Nanobody variants against BAF nuclear assembly factor 1

BAF nuclear assembly factor 1 is a small DNA-binding protein that helps link chromatin to the nuclear envelope. The site here is a largely nonpolar helical surface, bordered by loops and the end of the chain.

Target sequence: MCCARNSTACTALTLSNQAKYFTGVVVFDSKETMSSTSQKHKDFVAEPMGEKPVMALAGIGEVLGKRLEDKGFDKAYVVLGQFLVLKKDEELFRDWLKDTCGANVKQQGDCYGCLKEWCDAFL

Starting nanobody sequence: QWQLVESGGGLVQAGGSLRLSCTASGFTFSGSLLGWYRQTAGNEREWVAFIFPNGSTYYADSVKGRFTISRDNAKNTVYLQMNSLKPEDTAVYYCAALPLYAEDRRGPGDFYWGQGTPVTVSS

Folding the sequences together gives this model.
């Protein structure tokens, strides 16, 4: 049962000891295992966002946060506004984030996933 | 217990104007994302406009330039000024609120919703 059909942990058993190739269900290596559930992500989606700074979003560190602040996106809720304007579309939001603050592929995905999960919980 | 009460709906000729109002109580109005949605029979609610605590506004493409959302925090009231109305704007309009601060949290889930106010735009 556990290895045969519905368990991503069982899917992982087909890889020798290269657990870093697992998808976002099992976390083994920090680089490959930051599946979309970092501590920053978990903290953000646990409560209404309030006046949290843009850096509270997963994937948005000091460098990207400053670039976003310089363009008027200083609070997480302003970035939520942009996400909603883009109708929560993943590719449009990732492209906007890249164009706006230079987010790389991982940062784009972390921020998108953080906002999507927050919206699923509070919208 | 929170409350949202819409008013201002009615019958109007194409090209005309209406102003919708929504008065809120029971949560921190000034710290909430406020919005308007609309719904026709048999369809999902369609987002129309948002206004955030900092005053930022966002609009669906179908209403940009014709509709204006505003808020009066002293009166706990959000407005939707609808100009240049088209028959396609015929719907039940719902006021929506999402408290962004933890102290107003009522649990995970959706916006707080009003009962709706019907708008009919005749040809």
């Amino acid at each position: 049962m556990c290895c045969a059909r519905n368990s991503t942990a069982c899917t992982a058993l087909t890889l020798s000891n290269q657990a870093k190739y697992f998808t976002g269900v099992v976390v083994f290596d920090s680089k490959e295992t930051m599946s979309s559930t970092s501590q920053k992500h978990k903290d953000f989606v646990a409560e209404p966002m309030g006046e949290k700074p843009v850096m509270a979003l997963a994937g948005i560190g000091e460098v990207l946060g400053k670039r976003l602040e310089d363009k008027g996106f200083d609070k997480a809720y302003v970035v939520l506004g942009q996400f909603l304007v883009l109708k929560k579309d993943e590719e449009l939001f990732r492209d906007w984030l890249k164009d706006t603050c230079g987010a790389n592929v991982k940062q784009q995905g972390d921020c998108y996933g953080c906002l999507k999960e927050w919206c699923d919980a509070f919208l | 217990q929170w409350q949202l009460v819409e008013s201002g709906g009615g019958l109007v000729q194409a090209g005309g104007s209406l102003r919708l109002s929504c008065t809120a109580s029971g949560f921190t109005f000034s710290g909430s994302l406020l919005g308007w949605y609309r719904q026709t029979a048999g369809n999902e609610r369609e987002w129309v406009a948002f206004i955030f605590p900092n005053g930022s506004t966002y609009y669906a493409d179908s209403v940009k330039g014709r509709f204006t959302i505003s808020r009066d925090n002293a009166k706990n009231t959000v407005y939707l000024q609808m100009n240049s109305l088209k028959p396609e704007d015929t719907a039940v309009y719902y006021c929506a609120a999402l408290p962004l601060y933890a102290e107003d949290r009522r649990g995970p889930g959706d916006f707080y919703w009003g009962q709706g106010t019907p708008v009919t735009v005749s040809s």

All structures and changes in binding described here come from computation, and none has been measured. Residues are numbered sequentially along each chain, without an antibody numbering scheme. At the start, the binder's CDR2 lies over target Tyr77, Gly81, Leu84 and Val85, while CDR3 spans the target's Pro48 loop and terminal Leu123.

The first variant changes Leu33 to Ile in CDR1, Ser56 to Ile in CDR2 and Ala102 to Arg in CDR3. Leu33 grazes target Leu84, Ser56 has no consistent partner, and Ala102 just reaches target Pro48. Predicted binding is stronger, and this becomes the working design. The binder shifts: Ile33 brushes target Tyr77, Ile56 meets target Gly72, Arg102 rests against target Pro48, and Phe50 leaves target Leu84. The larger side chains at 56 and 102 may improve packing, but no substitution can be credited alone.

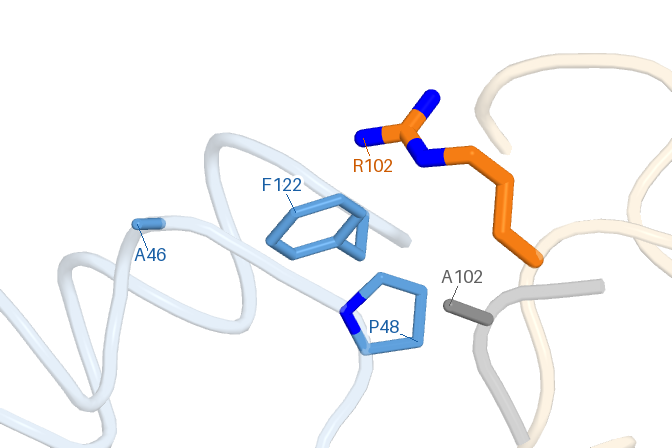
Ala102 to Arg near target Pro48 and Phe122, with the old binder laid onto the new pose; the old side chain is gray, the new one orange and target residues blue. Each close-up shows one of several predicted models, with close polar atoms joined by dashes; the discussion ignores those that don't recur across predictions.

Next, Leu98 to Glu alters a CDR3 residue lying against target Leu123. The variant scores far below the working design. It has no reliable placement on the target, plausibly because a carboxylate is costly to bury against a nonpolar side chain.

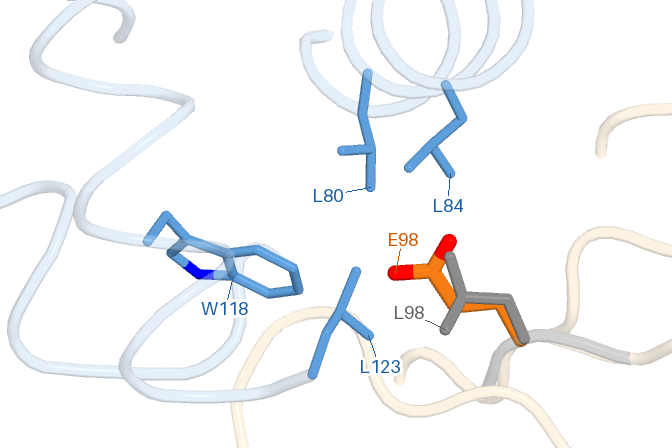
Leu98 to Glu, overlaid on the earlier pose, with target Leu80, Leu84, Trp118 and Leu123.

Leu100 to Asp changes a CDR3 residue that contacts target Tyr77 and shares a backbone hydrogen bond with target Gly50. Predicted affinity is much lower, and the binding mode becomes uncertain. Aspartate could in principle make the same backbone bond, so the likelier problem is exchanging nonpolar packing for a charge.

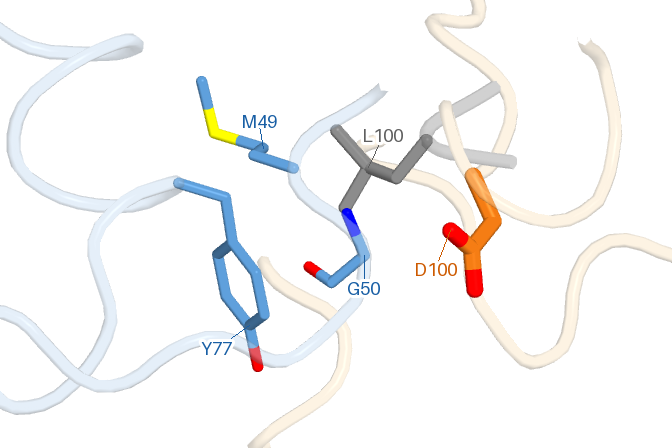
Leu100 to Asp on the earlier pose, beside target Met49, Gly50 and Tyr77.

Another variant pairs Leu100 to Val with Phe50 to Leu in CDR2, where the ring covers target Gly81 and Val85. It is predicted to bind far worse, and no clear pose emerges. Both replacements are nonpolar but smaller, which suggests that reach or shape matters at one or both positions.

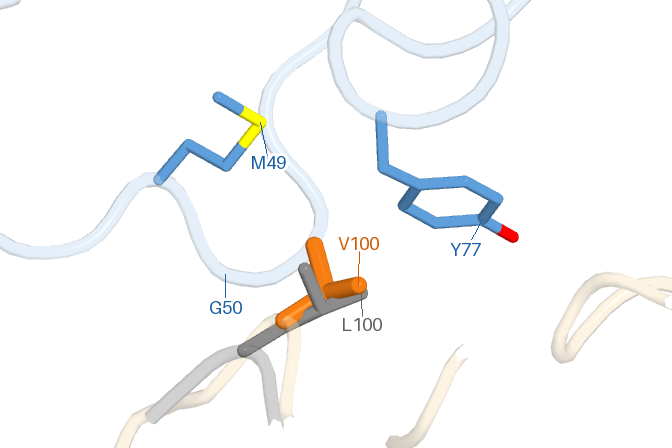
Leu100 to Val on the earlier pose, beside target Met49, Gly50 and Tyr77.

Pro53 to Trp replaces a CDR2 residue that sits against target Tyr77. This is expected to hurt greatly. The complex is left poorly defined; the indole may be too bulky here, or the loop may depend on proline's rigidity.

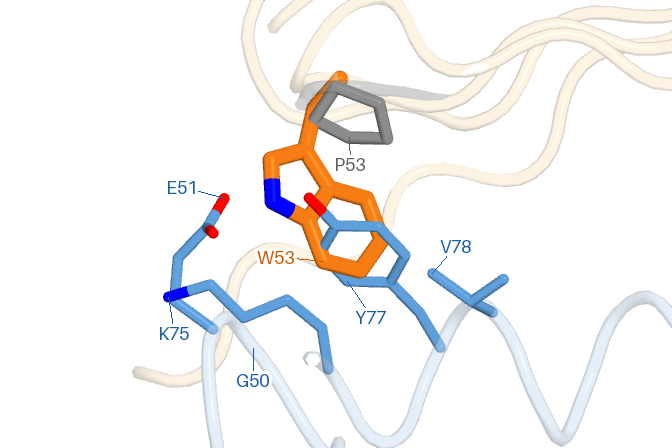
Pro53 to Trp, superposed on the earlier pose, near target Glu51, Lys75 and Tyr77.

In CDR1, Ile33 to Phe puts a ring where the binder only skims target Tyr77. Predicted binding is much weaker. With no dependable pose, the cause is uncertain, though the ring may crowd the target or the neighboring binder loops.

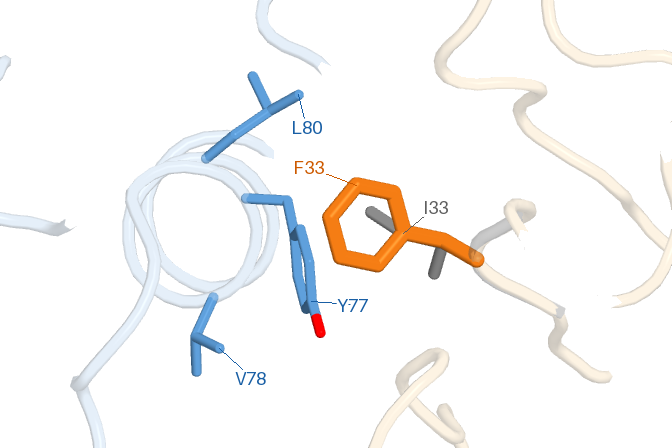
Ile33 to Phe on the earlier pose, with target Tyr77, Val78 and Leu80.

Pro53 to Ala, Asn54 to Arg and Tyr101 to Pro come together. Pro53 and Asn54 both touch target Tyr77, and Asn54 adds a backbone hydrogen bond to it and a hydrogen bond to target Asp74. In CDR3, Tyr101 lies against target Gly50 and Glu51, hydrogen bonding to the latter. The combination scores far below the working design and cannot be placed with confidence. Lost polar bonds or altered loop shapes could each be responsible.

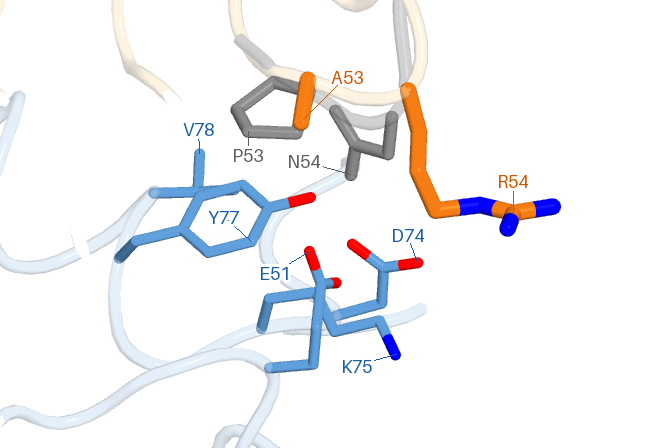
Asn54 to Arg and Pro53 to Ala on the earlier pose, near target Glu51, Asp74 and Tyr77.

The next variant makes Phe52 to Tyr, Ile56 to Phe and Gly109 to Asp. Phe52 of CDR2 nestles among target Tyr77, Val78 and Gly81, Ile56 touches target Gly72, and Gly109 of CDR3 bonds backbone to backbone with target Leu123. Predicted affinity is far lower, with no convincing pose. Every substitution adds bulk, so crowding is one possible reading.

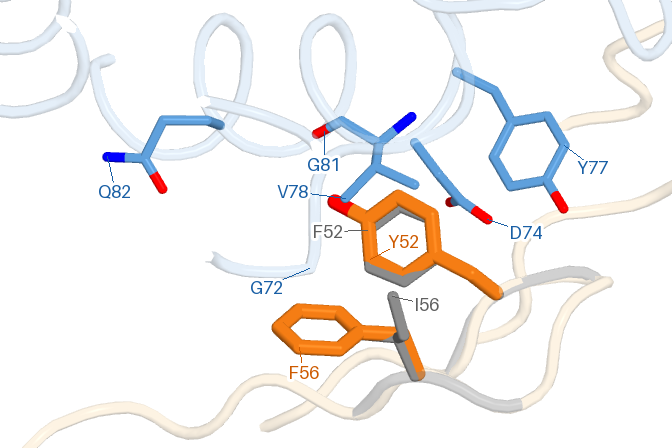
Phe52 to Tyr and Ile56 to Phe on the earlier pose, with target Gly72, Tyr77, Val78 and Gly81.

Tyr58 to Leu exchanges a CDR2 ring that contacts target Phe73 and Val78. The variant is predicted to bind far better and becomes the working design. Leu58 keeps the contact with target Phe73, and framework Glu44 gains a salt bridge to target Lys87. Meanwhile, binder Leu100 and Tyr101 lose their hydrogen bonds to target Gly50 and Glu51, and Arg102 leaves target Pro48. The smaller side chain may let the binder settle more comfortably, although these mixed changes do not explain so large a gain.

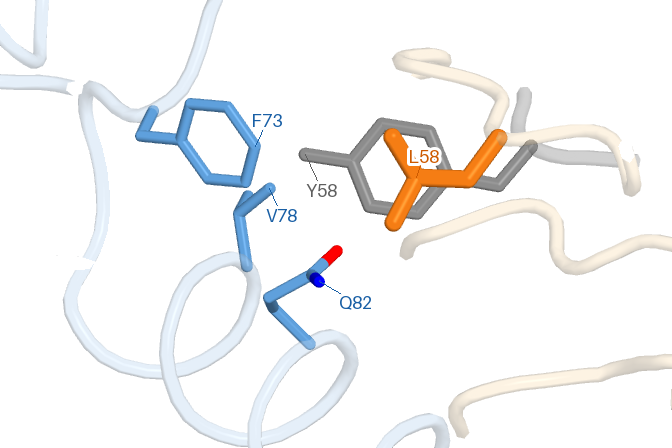
Tyr58 to Leu beside target Phe73, Val78 and Gln82.

Leu98 to Trp and Arg105 to Phe replace two CDR3 residues that both touch target Leu123. Predicted binding is weaker, so neither is kept. Yet Trp98 reaches target Leu84 as well as Leu123, and Phe105 meets target Phe122. Binder Phe50 also regains target Leu84, while Leu100 contacts target Met49 and recovers its backbone bond to target Gly50. The added contacts leave the decline unexplained.

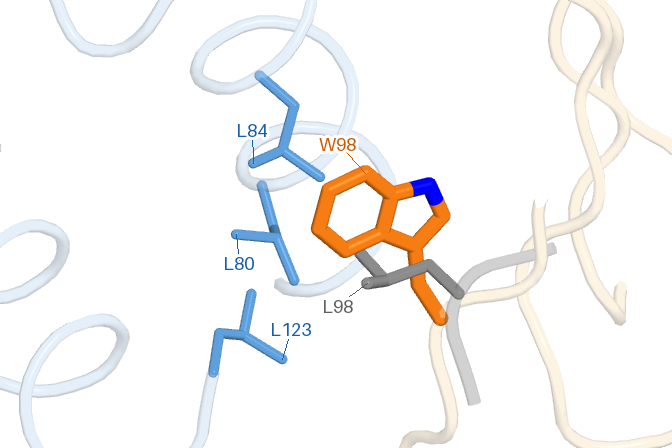
Leu98 to Trp among target Leu80, Leu84 and Leu123.

Phe52 to His and Leu98 to Met alter, respectively, the ring over target Tyr77, Val78 and Gly81 and the side chain against target Leu123. Together they are expected to hurt badly, and the binder finds no well-defined position. Histidine's polarity or methionine's flexibility may suit these nonpolar patches poorly.

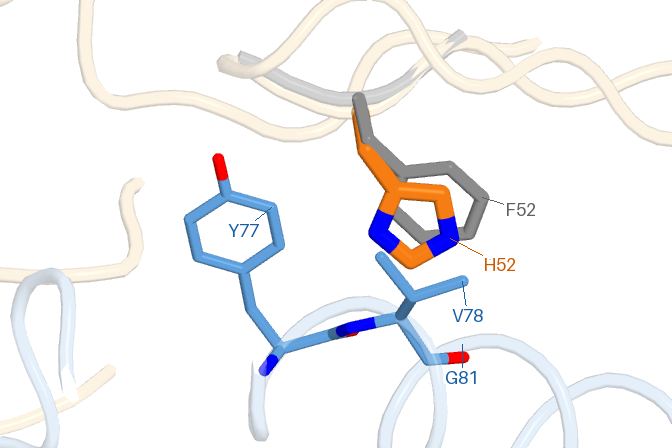
Phe52 to His on the earlier pose, with target Tyr77, Val78 and Gly81.

Ile56 to Lys is combined with Asp110 to Gly in CDR3. By now Ile56 only brushes target Gly72, Asp74 and Val78, and Asp110 has no lasting contact. The pair scores far above the working design and is carried forward. Lys56 lies against target Gly72 and Val78, and Gly110 grazes target Leu123. Binder Leu100 gains target Met49, while Arg106 contacts target Leu123 and hydrogen bonds to the backbone of target Phe122. Lysine may suit the nearby charge of target Asp74, and glycine may free CDR3 to adjust, but their contributions cannot be separated.

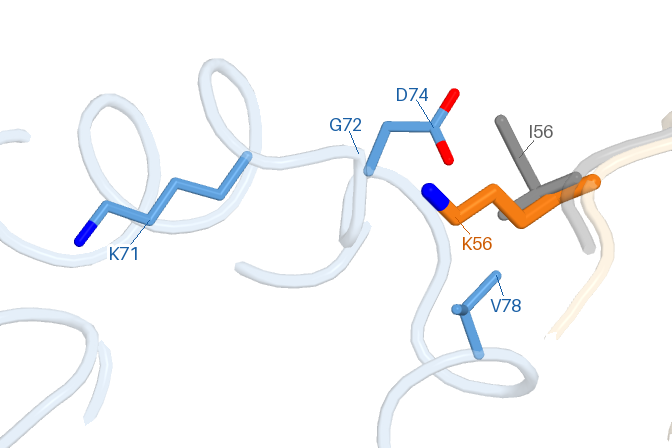
Ile56 to Lys near target Lys71, Gly72, Asp74 and Val78.

Arg102 to Pro changes a residue that now rests on target Pro48 and Phe122. Predicted affinity is lower. Pro102 holds no stable contact, and Leu100 loses target Met49. Proline probably lacks the reach of arginine and may also reshape the loop.

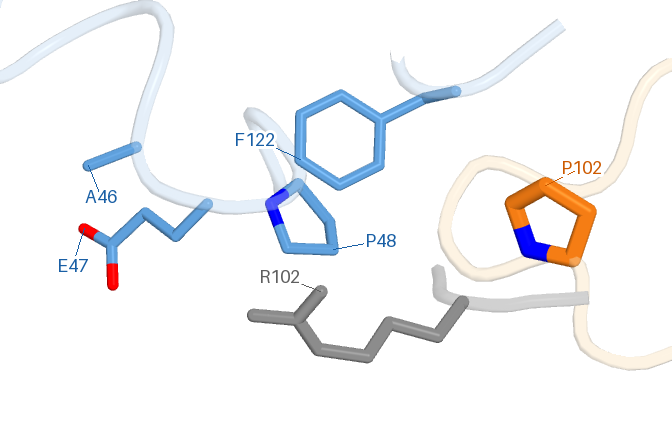
Arg102 to Pro with target Ala46, Glu47, Pro48 and Phe122.

Phe52 to Leu, Lys56 to Ile and Arg106 to Pro span two loops. Phe52 touches target Tyr77, Val78 and Gly81, Lys56 touches target Gly72 and Val78, and Arg106 engages target Phe122 and Leu123. Predicted binding is far weaker. In a shifted pose, Leu52 and Phe50 both miss target Gly81, Ile56 keeps only target Val78, and Pro106 merely skims target Phe122. The binder's Glu44 salt bridge and its Asn54 bond to target Asp74 disappear. Ile33 gains target Leu80, Phe50 gains target Leu84 and Leu100 bonds to the backbone of target Gly50, apparently without making up for the losses.

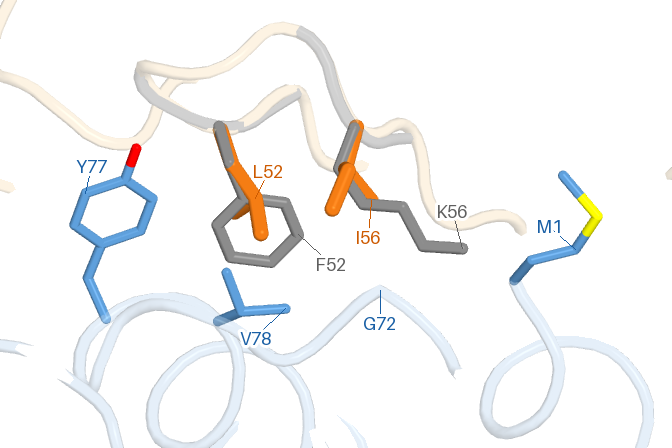
Phe52 to Leu and Lys56 to Ile near target Gly72, Tyr77 and Val78, with the old binder laid onto the new pose.

Phe52 to Val, Pro53 to Leu and Leu98 to Phe change two residues against target Tyr77 and one against target Leu123. This variant is predicted to bind much worse and yields no trustworthy pose. All three positions stay nonpolar, so a poorer fit in shape seems likely.

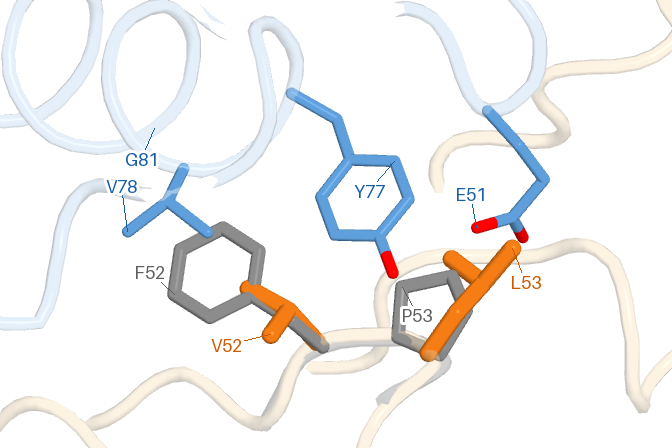
Phe52 to Val and Pro53 to Leu on the earlier pose, with target Glu51, Tyr77, Val78 and Gly81.

The best design overall carries Leu33 to Ile, Ser56 to Lys, Tyr58 to Leu, Ala102 to Arg and Asp110 to Gly. It scores far above the start, and its interface is modelled with confidence.

Final nanobody sequence: QWQLVESGGGLVQAGGSLRLSCTASGFTFSGSILGWYRQTAGNEREWVAFIFPNGKTLYADSVKGRFTISRDNAKNTVYLQMNSLKPEDTAVYYCAALPLYREDRRGPGGFYWGQGTPVTVSS

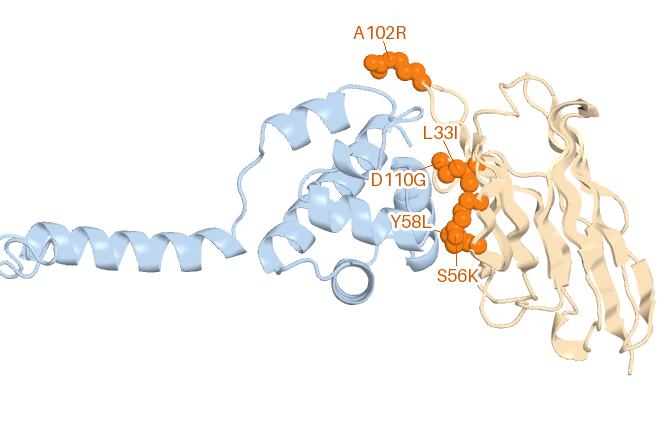
The whole final complex, with the target pale blue, the binder pale orange and side chains that differ from the start as orange spheres.

The predictions favor closely fitted nonpolar side chains at the center of this site. Binder Trp47, Phe50, Phe52, Pro53 and Phe111 cover the target helix from Tyr77 to Val85, Leu98 meets target Leu123, and Leu100 spans target Met49 and Tyr77. At binder position 58, leucine is strongly preferred to tyrosine. Around the rim they favor polar or long charged residues: Glu44 for target Lys87, Asn54 for target Asp74, Lys56 over target Gly72 and Val78, Arg102 against target Pro48 and Phe122, and Arg106 at the target's chain end.

They argue against acidic residues at binder positions 98 and 100, large rings at 33 and 53, and proline at 102. Keeping Phe52 also looks prudent, although its replacements all come with other substitutions, so its own share of the predicted losses is unknown.